# Designing a nanobody against an MliC family protein

The target is an MliC family protein from a Candidatus Competibacteraceae bacterium.

Target sequence: MPAGSDSFIEARYLCPDGMAVMVRYNRAEDYADVTLDTASTPVRLPLALSGSGARYSDGAYEIWEAKSILRLTTPDGTVRDNCMKL

Starting nanobody, numbered sequentially along the chain: EVQLVESGGGLVQPGGSLRLSCAASGFTFSDYRMSWVRQAPGKGLEWVSYIGIKPSNTNYADSVKGRFTISRDNSKNTLYLQMNSLRAEDTASYYCARVGGLPFEYDVWGQGTLVTVSS

Predicted starting complex, target first:
């Protein structure tokens, strides 16, 4: 099948503070489903490109992935840098 | 052979308009996300615009929002960039690129078409 048809890319990341993050990137629909290890339900973030990385954000949550390193921002304003892809 | 071929570049005055085309061949065009990327003389690559598999899913760099419109015609295997209100800083070689993985992960590039905005 062509790259767009069954179009999730799944990735897992581990942040320096021990937070585990699962991301399912939907290439066909241009969103990412982000599941934090503390939550039972993924948060769906639309694609929000700016500059040089894969950015998805709903204004409260944000992920930014570049070179297999994820930055996670949560609604309380906490930024987790250097979450490494597993 | 997978191929992207840009056209439509040229010399235009500030405030003018151009429409770039990118003809795709050798792959199922409608299954791929696409971007326009530009390179000003002596500068690095700058992402310009993105279009999804769903053609309504578009994104633009802040420097071009409101002036440029990306579109695609899947029946013609062609990507477009309508450029309005052109400025001197838009002078660049414009490339179409096929997105192969996450956004900004390009696996096929065109040869580029030069846009010069000058009085």
């Amino acid at each position: 099948m062509p790259a767009g048809s069954d179009s999730f890319i799944e990735a897992r990341y581990l942040c320096p503070d021990g937070m585990a993050v699962m991301v399912r990137y939907n290439r066909a629909e241009d969103y990412a489903d982000v599941t934090l290890d503390t939550a039972s339900t993924p948060v769906r973030l639309p694609l929000a490109l700016s500059g040089s990385g894969a950015r998805y954000s709903d204004g409260a949550y944000e992920i930014w992935e570049a070179k297999s390193i994820l930055r996670l921002t949560t609604p309380d304003g906490t930024v987790r840098d250097n979450c490494m892809k597993l | 052979e997978v191929q992207l071929v840009e056209s439509g570049g040229g010399l235009v005055q500030p405030g003018g308009s151009l429409r770039l085309s990118c003809a795709a061949s050798g792959f199922t065009f409608s299954d791929y996300r696409m971007s326009w990327v530009r390179q000003a003389p002596g500068k690095g690559l700058e992402w310009v615009s993105y279009i999804g598999i769903k053609p309504s899913n578009t994104n633009y760099a802040d420097s071009v929002k409101g002036r440029f419109t990306i579109s695609r015609d899947n029946s013609k295997n062609t990507l477009y960039l309508q450029m309005n209100s052109l400025r001197a800083e838009d002078t660049a070689s414009y490339y179409c690129a096929r997105v192969g993985g996450l956004p900004f992960e390009y696996d096929v590039w065109g040869q580029g078409t030069l846009v010069t905005v000058s009085s």

Every structure and outcome here is a computed prediction, and none comes from a measurement.

## Round 1

The starting nanobody is the first template, and it receives Asn57 to His in CDR2 and Gly101 to Thr in CDR3. Asn57 hydrogen-bonds to target Asp30, while Gly101 grazes target Ile9 and Arg27.

The variant is predicted to bind far worse and is dropped. It cannot be placed reliably on the target, and the effects of the two substitutions cannot be separated here.

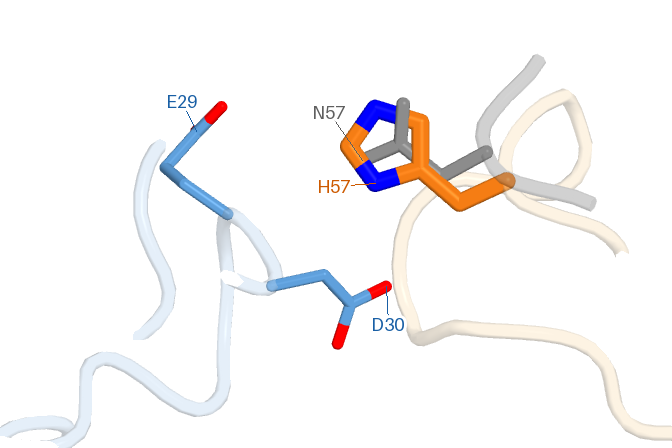
Asn57 to His near target Glu29 and Asp30, with the old side chain in gray, the new one in orange and target residues in blue. Here and below, any dashes link polar atoms that lie close in one sampled model; the discussion ignores those that don't recur across predictions.

## Round 2

Lys54 to Glu in CDR2 is paired with Pro103 to Phe in CDR3. Lys54 forms a salt bridge with target Glu29, and Pro103 rests against target Leu49 and Ala54.

Computed binding goes down, so the template stays. Glu54 only brushes target Ala28, while Phe103 meets target Tyr25, Tyr56, Trp64 and Glu65. The nanobody shifts, and its Arg33 gains a salt bridge to target Asp30 as its Asn59 loses a hydrogen bond to the target backbone. The new contacts apparently do not make up for those lost.

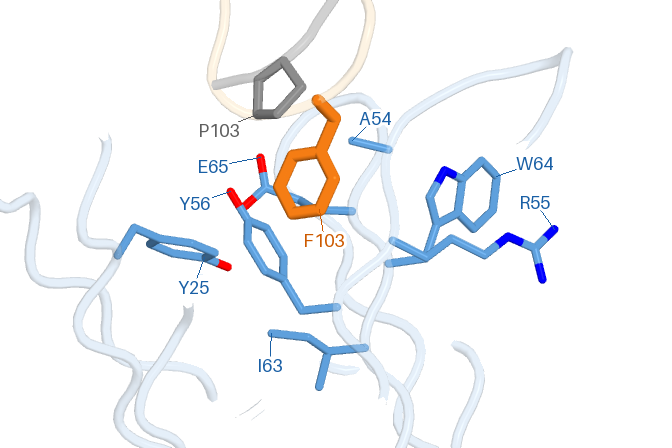
Pro103 to Phe among target Tyr25, Ala54, Tyr56, Trp64 and Glu65.

## Round 3

Gly101 to Glu is made alone, at the CDR3 position that lightly touches target Ile9 and Arg27.

The modelled interface deteriorates sharply, and glycine is kept. No dependable pose emerges. The loop may need glycine's small size, or the backbone angles that glycine adopts more easily than other residues.

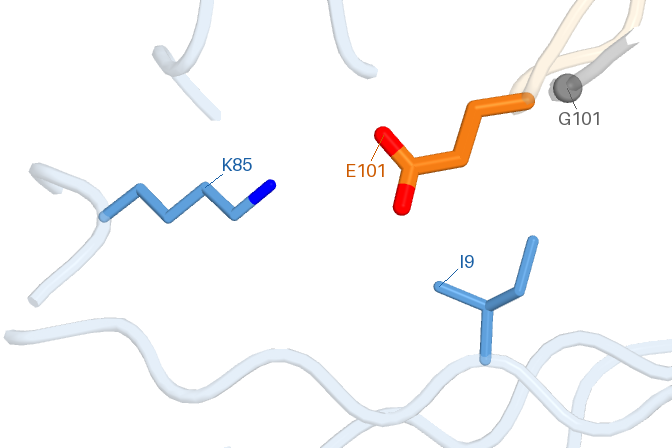
Gly101 to Glu with target Ile9 and Lys85.

## Round 4

Gly52 to Lys puts a long, positive side chain in CDR2, where the glycine makes only glancing contact with target Asp30.

This is predicted to diminish binding greatly and is not adopted. The variant has no well-defined position on the target. Lysine would complement the charge of the aspartate, so lack of room or a distorted loop is the likelier problem.

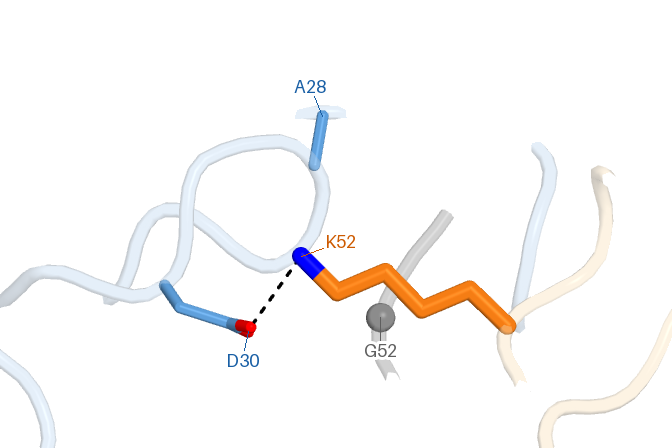
Gly52 to Lys beside target Ala28 and Asp30.

## Round 5

Tyr50 to Thr in CDR2 accompanies Gly101 to Thr. Tyr50 hydrogen-bonds to target Asp30 and lies against target Leu47 and Leu49, while Gly101 skims target Ile9 and Arg27.

Computed binding goes down steeply, and both are discarded. There is no trustworthy pose to inspect. Threonine is probably too short to do the tyrosine's work, but round 3 suggests that losing Gly101 could be enough by itself.

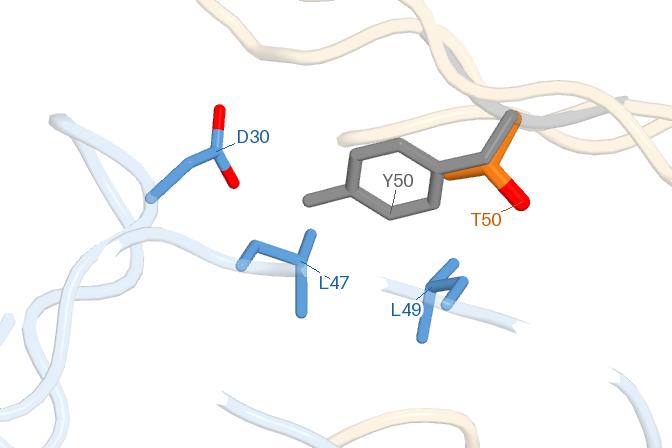
Tyr50 to Thr, laid onto the template's pose, with target Asp30, Leu47 and Leu49.

## Round 6

This round combines Pro55 to Gly in CDR2 with Pro103 to Asp. Pro55 has no persistent contact with the target, whereas Pro103 sits against target Leu49 and Ala54.

The pair is predicted to bind far worse and is set aside. Its placement is uncertain. Burying a carboxylate against nonpolar side chains would be costly, and exchanging rigid proline for glycine may also loosen CDR2.

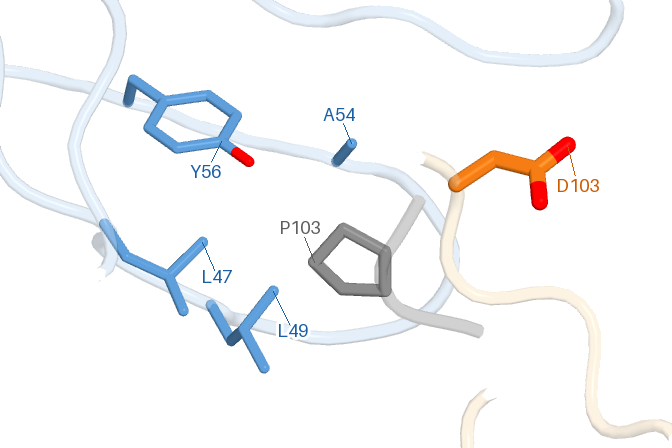
Pro103 to Asp, overlaid on the template's pose, with target Leu47, Leu49, Ala54 and Tyr56.

## Round 7

Leu102 to Phe enlarges a CDR3 side chain that leans on target Tyr25.

The modelled interface deteriorates, so leucine stays. Phe102 reaches target Ile9 as well as Tyr25, but the nanobody moves. Although its Pro103 and Phe104 find new neighbours, they lose target Leu49 and Ser52 respectively, and its Asn59 loses a hydrogen bond to the target backbone. The ring seems to fit only by displacing the surrounding interface.

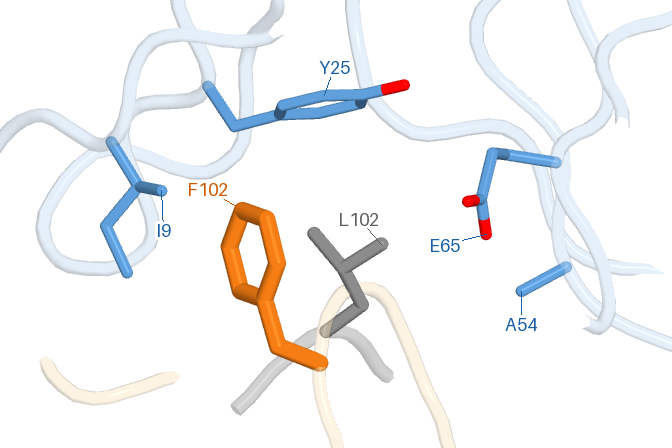
Leu102 to Phe with target Ile9, Tyr25, Ala54 and Glu65.

## Round 8

Phe104 to His exchanges one ring for another in CDR3. Phe104 lies along a target loop, touching its Leu49, Gly51, Ser52 and Gly53.

The substitution is predicted to boost binding and enters the template. His104 keeps those contacts and adds hydrogen bonds to the backbone of target Ser50 and Gly53. A loop rich in glycine and serine leaves its backbone accessible, which probably suits a flat ring with polar nitrogens.

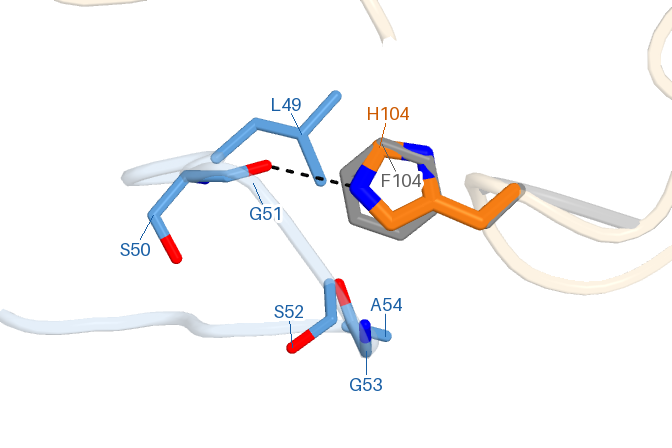
Phe104 to His alongside the target stretch from Leu49 to Ala54.

## Round 9

Gly52 to Asp and Leu102 to Arg are made on the His104 template. Gly52 is just within reach of target Asp30, and Leu102 contacts target Tyr25, Ala54 and Glu65.

Computed binding goes far down, and neither is retained. No convincing complex is found. Asp52 may be crowded or repelled by target Asp30, while Arg102 brings a charge into a partly nonpolar site, so either could be responsible.

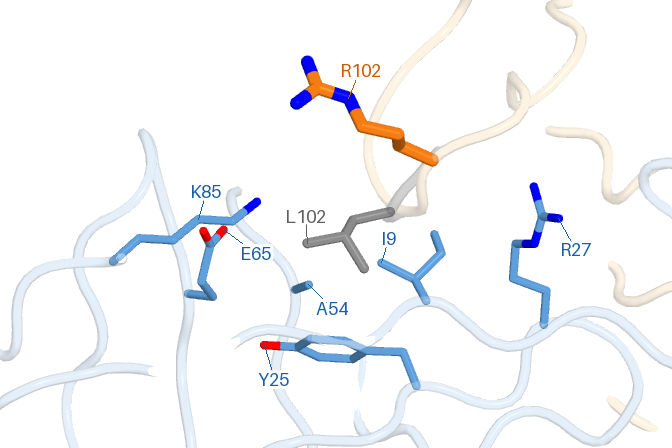
Leu102 to Arg, superimposed on the template's pose, with target Tyr25, Arg27, Ala54 and Glu65.

## Round 10

Tyr32 to Val in CDR1 comes with Pro103 to Ile. Tyr32 makes no lasting target contact, and Pro103 touches target Leu49 and Ala54.

The variant is predicted to bind much worse, leaving the template as it is. Val32 also stays off the target, while Ile103 touches target Leu47 and Leu49 but not Ala54. These modest changes do not explain so large a loss; the original residues may help to shape their loops.

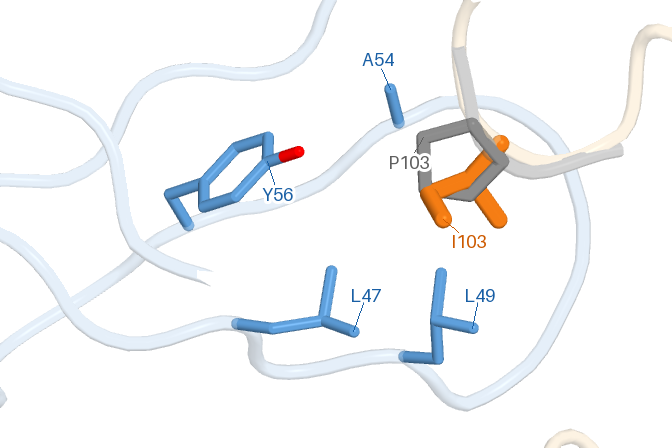
Pro103 to Ile near target Leu47, Leu49, Ala54 and Tyr56.

## Round 11

Asp31 to Leu in CDR1 is combined with Pro103 to Arg. Asp31 has no regular partner on the target, while Pro103 rests on target Leu49 and Ala54.

The modelled interface deteriorates severely, and the pair is dropped. The pose is too uncertain to assign contacts. As in round 6, a charged residue probably suits the proline's nonpolar site poorly, though neither round isolates that effect.

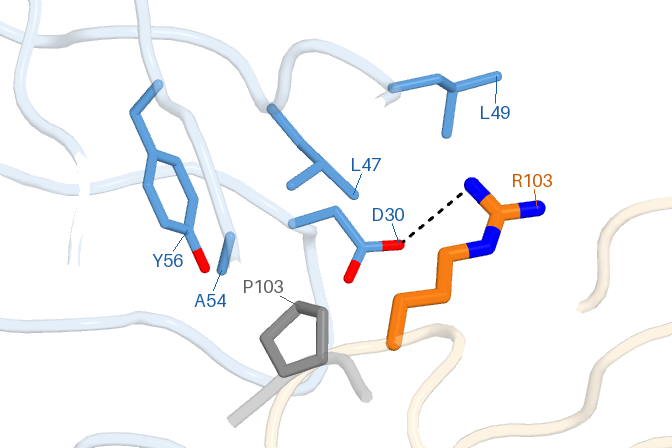
Pro103 to Arg with target Asp30, Leu47, Leu49, Ala54 and Tyr56.

## Round 12

The substitutions are Asn57 to Arg and His104 to Val. Asn57 hydrogen-bonds to target Asp30, and His104 to the backbone of target Ser50 and Gly53.

Together they are predicted to diminish binding greatly, and neither is kept. Arg57 gains a salt bridge and a backbone hydrogen bond with target Glu29 but lacks the hydrogen bond to Asp30. Val104 touches target Leu47, Leu49 and Ala54, giving up the histidine's hydrogen bonds. The lost polar contacts plausibly outweigh the new ones.

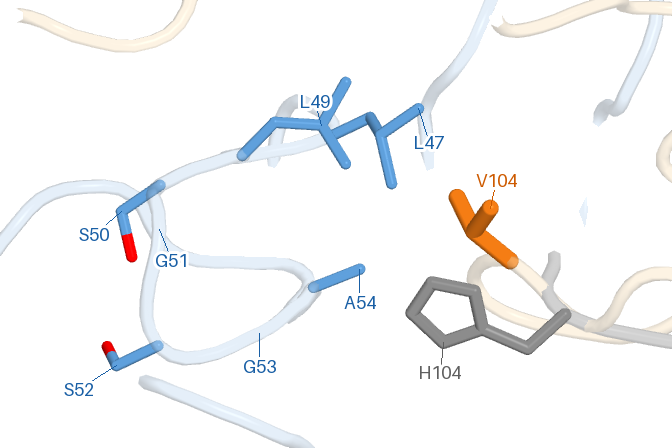
His104 to Val with target Leu47 and the stretch from Leu49 to Ala54.

## Round 13

Asp31 to Thr alters a CDR1 residue that does not consistently touch the target.

Computed binding is essentially unchanged, and the template keeps aspartate. Thr31 reaches target Pro2, but this peripheral contact near the end of the chain appears to add little.

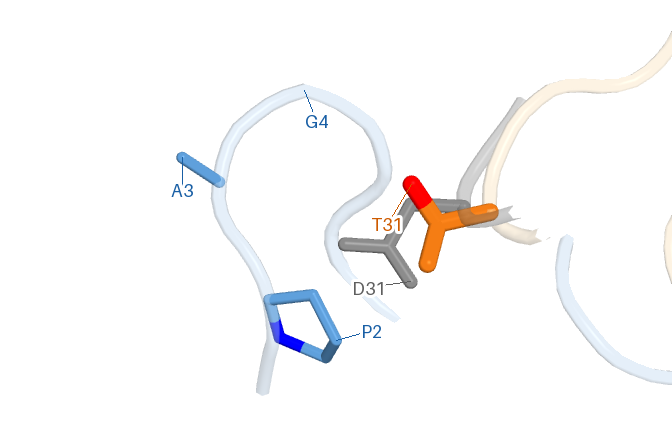
Asp31 to Thr near target Pro2, Ala3 and Gly4.

## Round 14

Asn57 to His and Asn59 to Tyr both fall in CDR2. Asn57 hydrogen-bonds to target Asp30, while Asn59 touches target Leu49 and hydrogen-bonds to its backbone.

The modelled interface improves, and both join His104 in the template. His57 preserves the bond to target Asp30 and also contacts Glu29. Tyr59 lies against target Leu47 and Leu49 and hydrogen-bonds to the backbone of Leu47. The rings probably cover more surface while still satisfying polar groups, though neither can be credited alone. The tolerance of His57 here also points toward Thr101 as the problem in round 1.

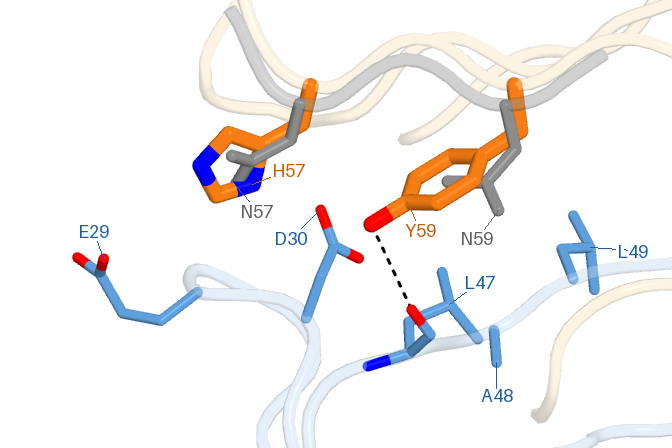
Asn59 to Tyr and Asn57 to His with target Glu29, Asp30, Leu47 and Leu49.

## Round 15

Asp31 to Thr is now joined by Lys54 to Arg. Asp31 still lacks a stable contact, and Lys54 forms its salt bridge with target Glu29.

The variant is predicted to bind about as well as the template and does not replace it. Thr31 finds no steady partner this time, while Arg54 maintains the salt bridge, which likely explains the even result.

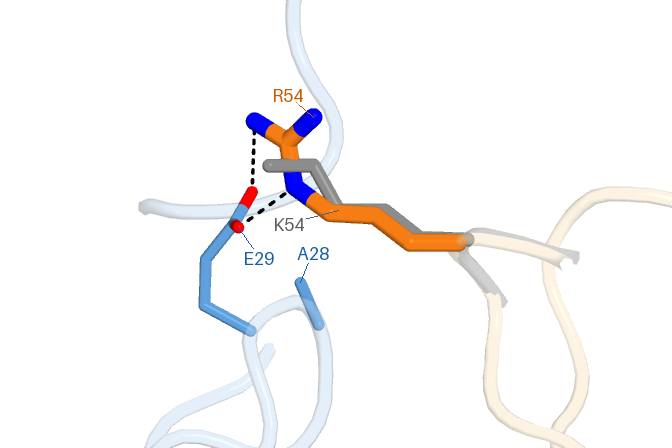
Lys54 to Arg beside target Ala28 and Glu29.

## Round 16

Arg33 to Leu removes a charge from CDR1. Arg33 lies against target Arg27, bringing two positive groups close together.

Computed binding goes down, so arginine remains. Leu33 still touches target Arg27, which now hydrogen-bonds to the backbone of binder Val99 and Gly101. Binder Leu102 gains target Ile9 and loses Glu65. The contacts do not readily explain the decline, since the apparent repulsion is gone.

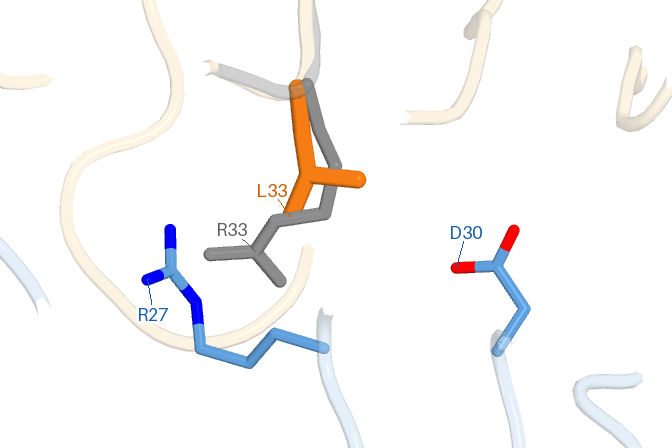
Arg33 to Leu with target Arg27 and Asp30.

## Round 17

Tyr50 to Lys and Tyr59 to Val replace the CDR2 rings that cover target Leu47 and Leu49. Tyr50 also hydrogen-bonds to target Asp30, and Tyr59 to the backbone of target Leu47.

This combination is predicted to bind far worse and is discarded. No reliable pose results. Stripping both rings from the leucines is a likely cause, and lysine may be hard to accommodate beside them.

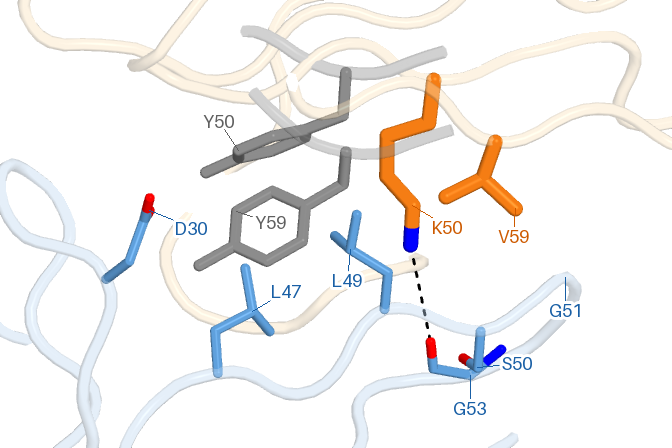
Tyr50 to Lys and Tyr59 to Val with target Asp30, Leu47 and Leu49.

## Round 18

Lys54 to Arg is tried by itself, at the CDR2 position that pairs with target Glu29.

Computed binding holds about level, and lysine is kept. Arg54 forms the same salt bridge, and binder Ile53 picks up a contact with target Ala3. Either positive side chain seems to serve.

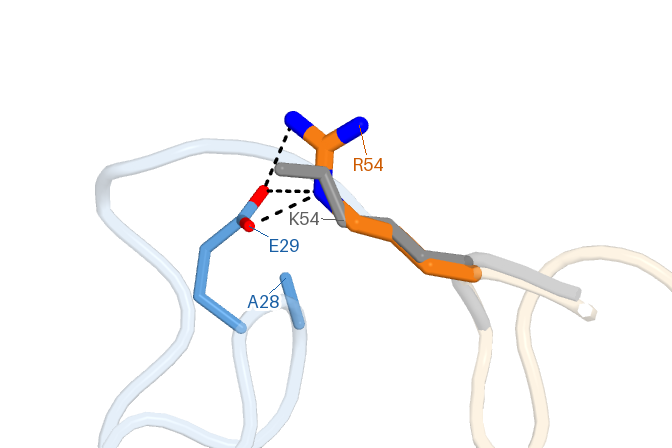
Lys54 to Arg with target Ala28 and Glu29.

## Round 19

Tyr50 to Glu is paired with Tyr59 to Leu. Both tyrosines contact target Leu47 and Leu49, and they hydrogen-bond to target Asp30 and the Leu47 backbone respectively.

The modelled interface deteriorates, and the template stands. Glu50 has no lasting target contact, while Leu59 touches both leucines without the hydrogen bond. Binder Arg33 gains a salt bridge with target Asp30, but binder Pro103 loses target Leu49. Leucine may preserve enough packing to make this loss milder than that of round 17.

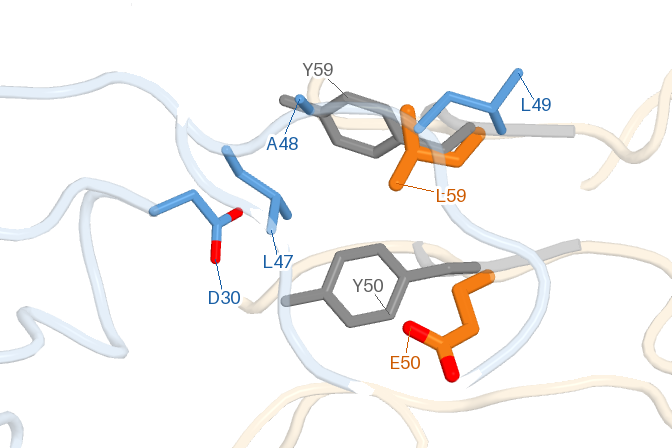
Tyr59 to Leu and Tyr50 to Glu with target Asp30, Leu47, Ala48 and Leu49.

## The final design

The best design is the template from round 14, carrying Asn57 to His, Asn59 to Tyr and Phe104 to His. It is predicted to bind far better than the starting nanobody, and its interface is modelled with confidence.

Final sequence: EVQLVESGGGLVQPGGSLRLSCAASGFTFSDYRMSWVRQAPGKGLEWVSYIGIKPSHTYYADSVKGRFTISRDNSKNTLYLQMNSLRAEDTASYYCARVGGLPHEYDVWGQGTLVTVSS

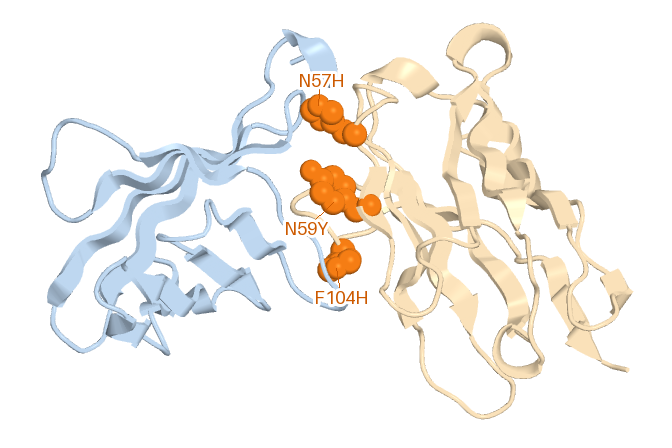
The whole final complex, with the target in pale blue, the binder in pale orange and the side chains that differ from the start as orange spheres.

## What this target wants from a binder

The predictions favor side chains that combine packing with hydrogen bonding. Target Leu49 is the hub, surrounded by binder Trp47 from the framework, Tyr50, Tyr59, Pro103 and His104. The tyrosines also cover target Leu47, with binder Tyr59 bonding to its backbone. Histidine is preferred to phenylalanine at binder position 104, where it bonds to the backbone of target Gly53 in the final model.

At the target's acidic pair, the models favor hydrogen bonds to Asp30 from binder Tyr50 and His57, and a salt bridge to Glu29 from lysine or arginine at binder position 54. Against target Tyr25, leucine at binder position 102 does better than the bulkier phenylalanine.

The predictions argue against adding side chains at binder Gly52 or Gly101, and against exchanging binder Arg33 for leucine despite its like-charged neighbour. Replacing binder Tyr50 or Pro103 also looks unfavorable, although that evidence comes only from paired substitutions. Extra contacts count for little in these models when they are peripheral or come at the cost of the established pose.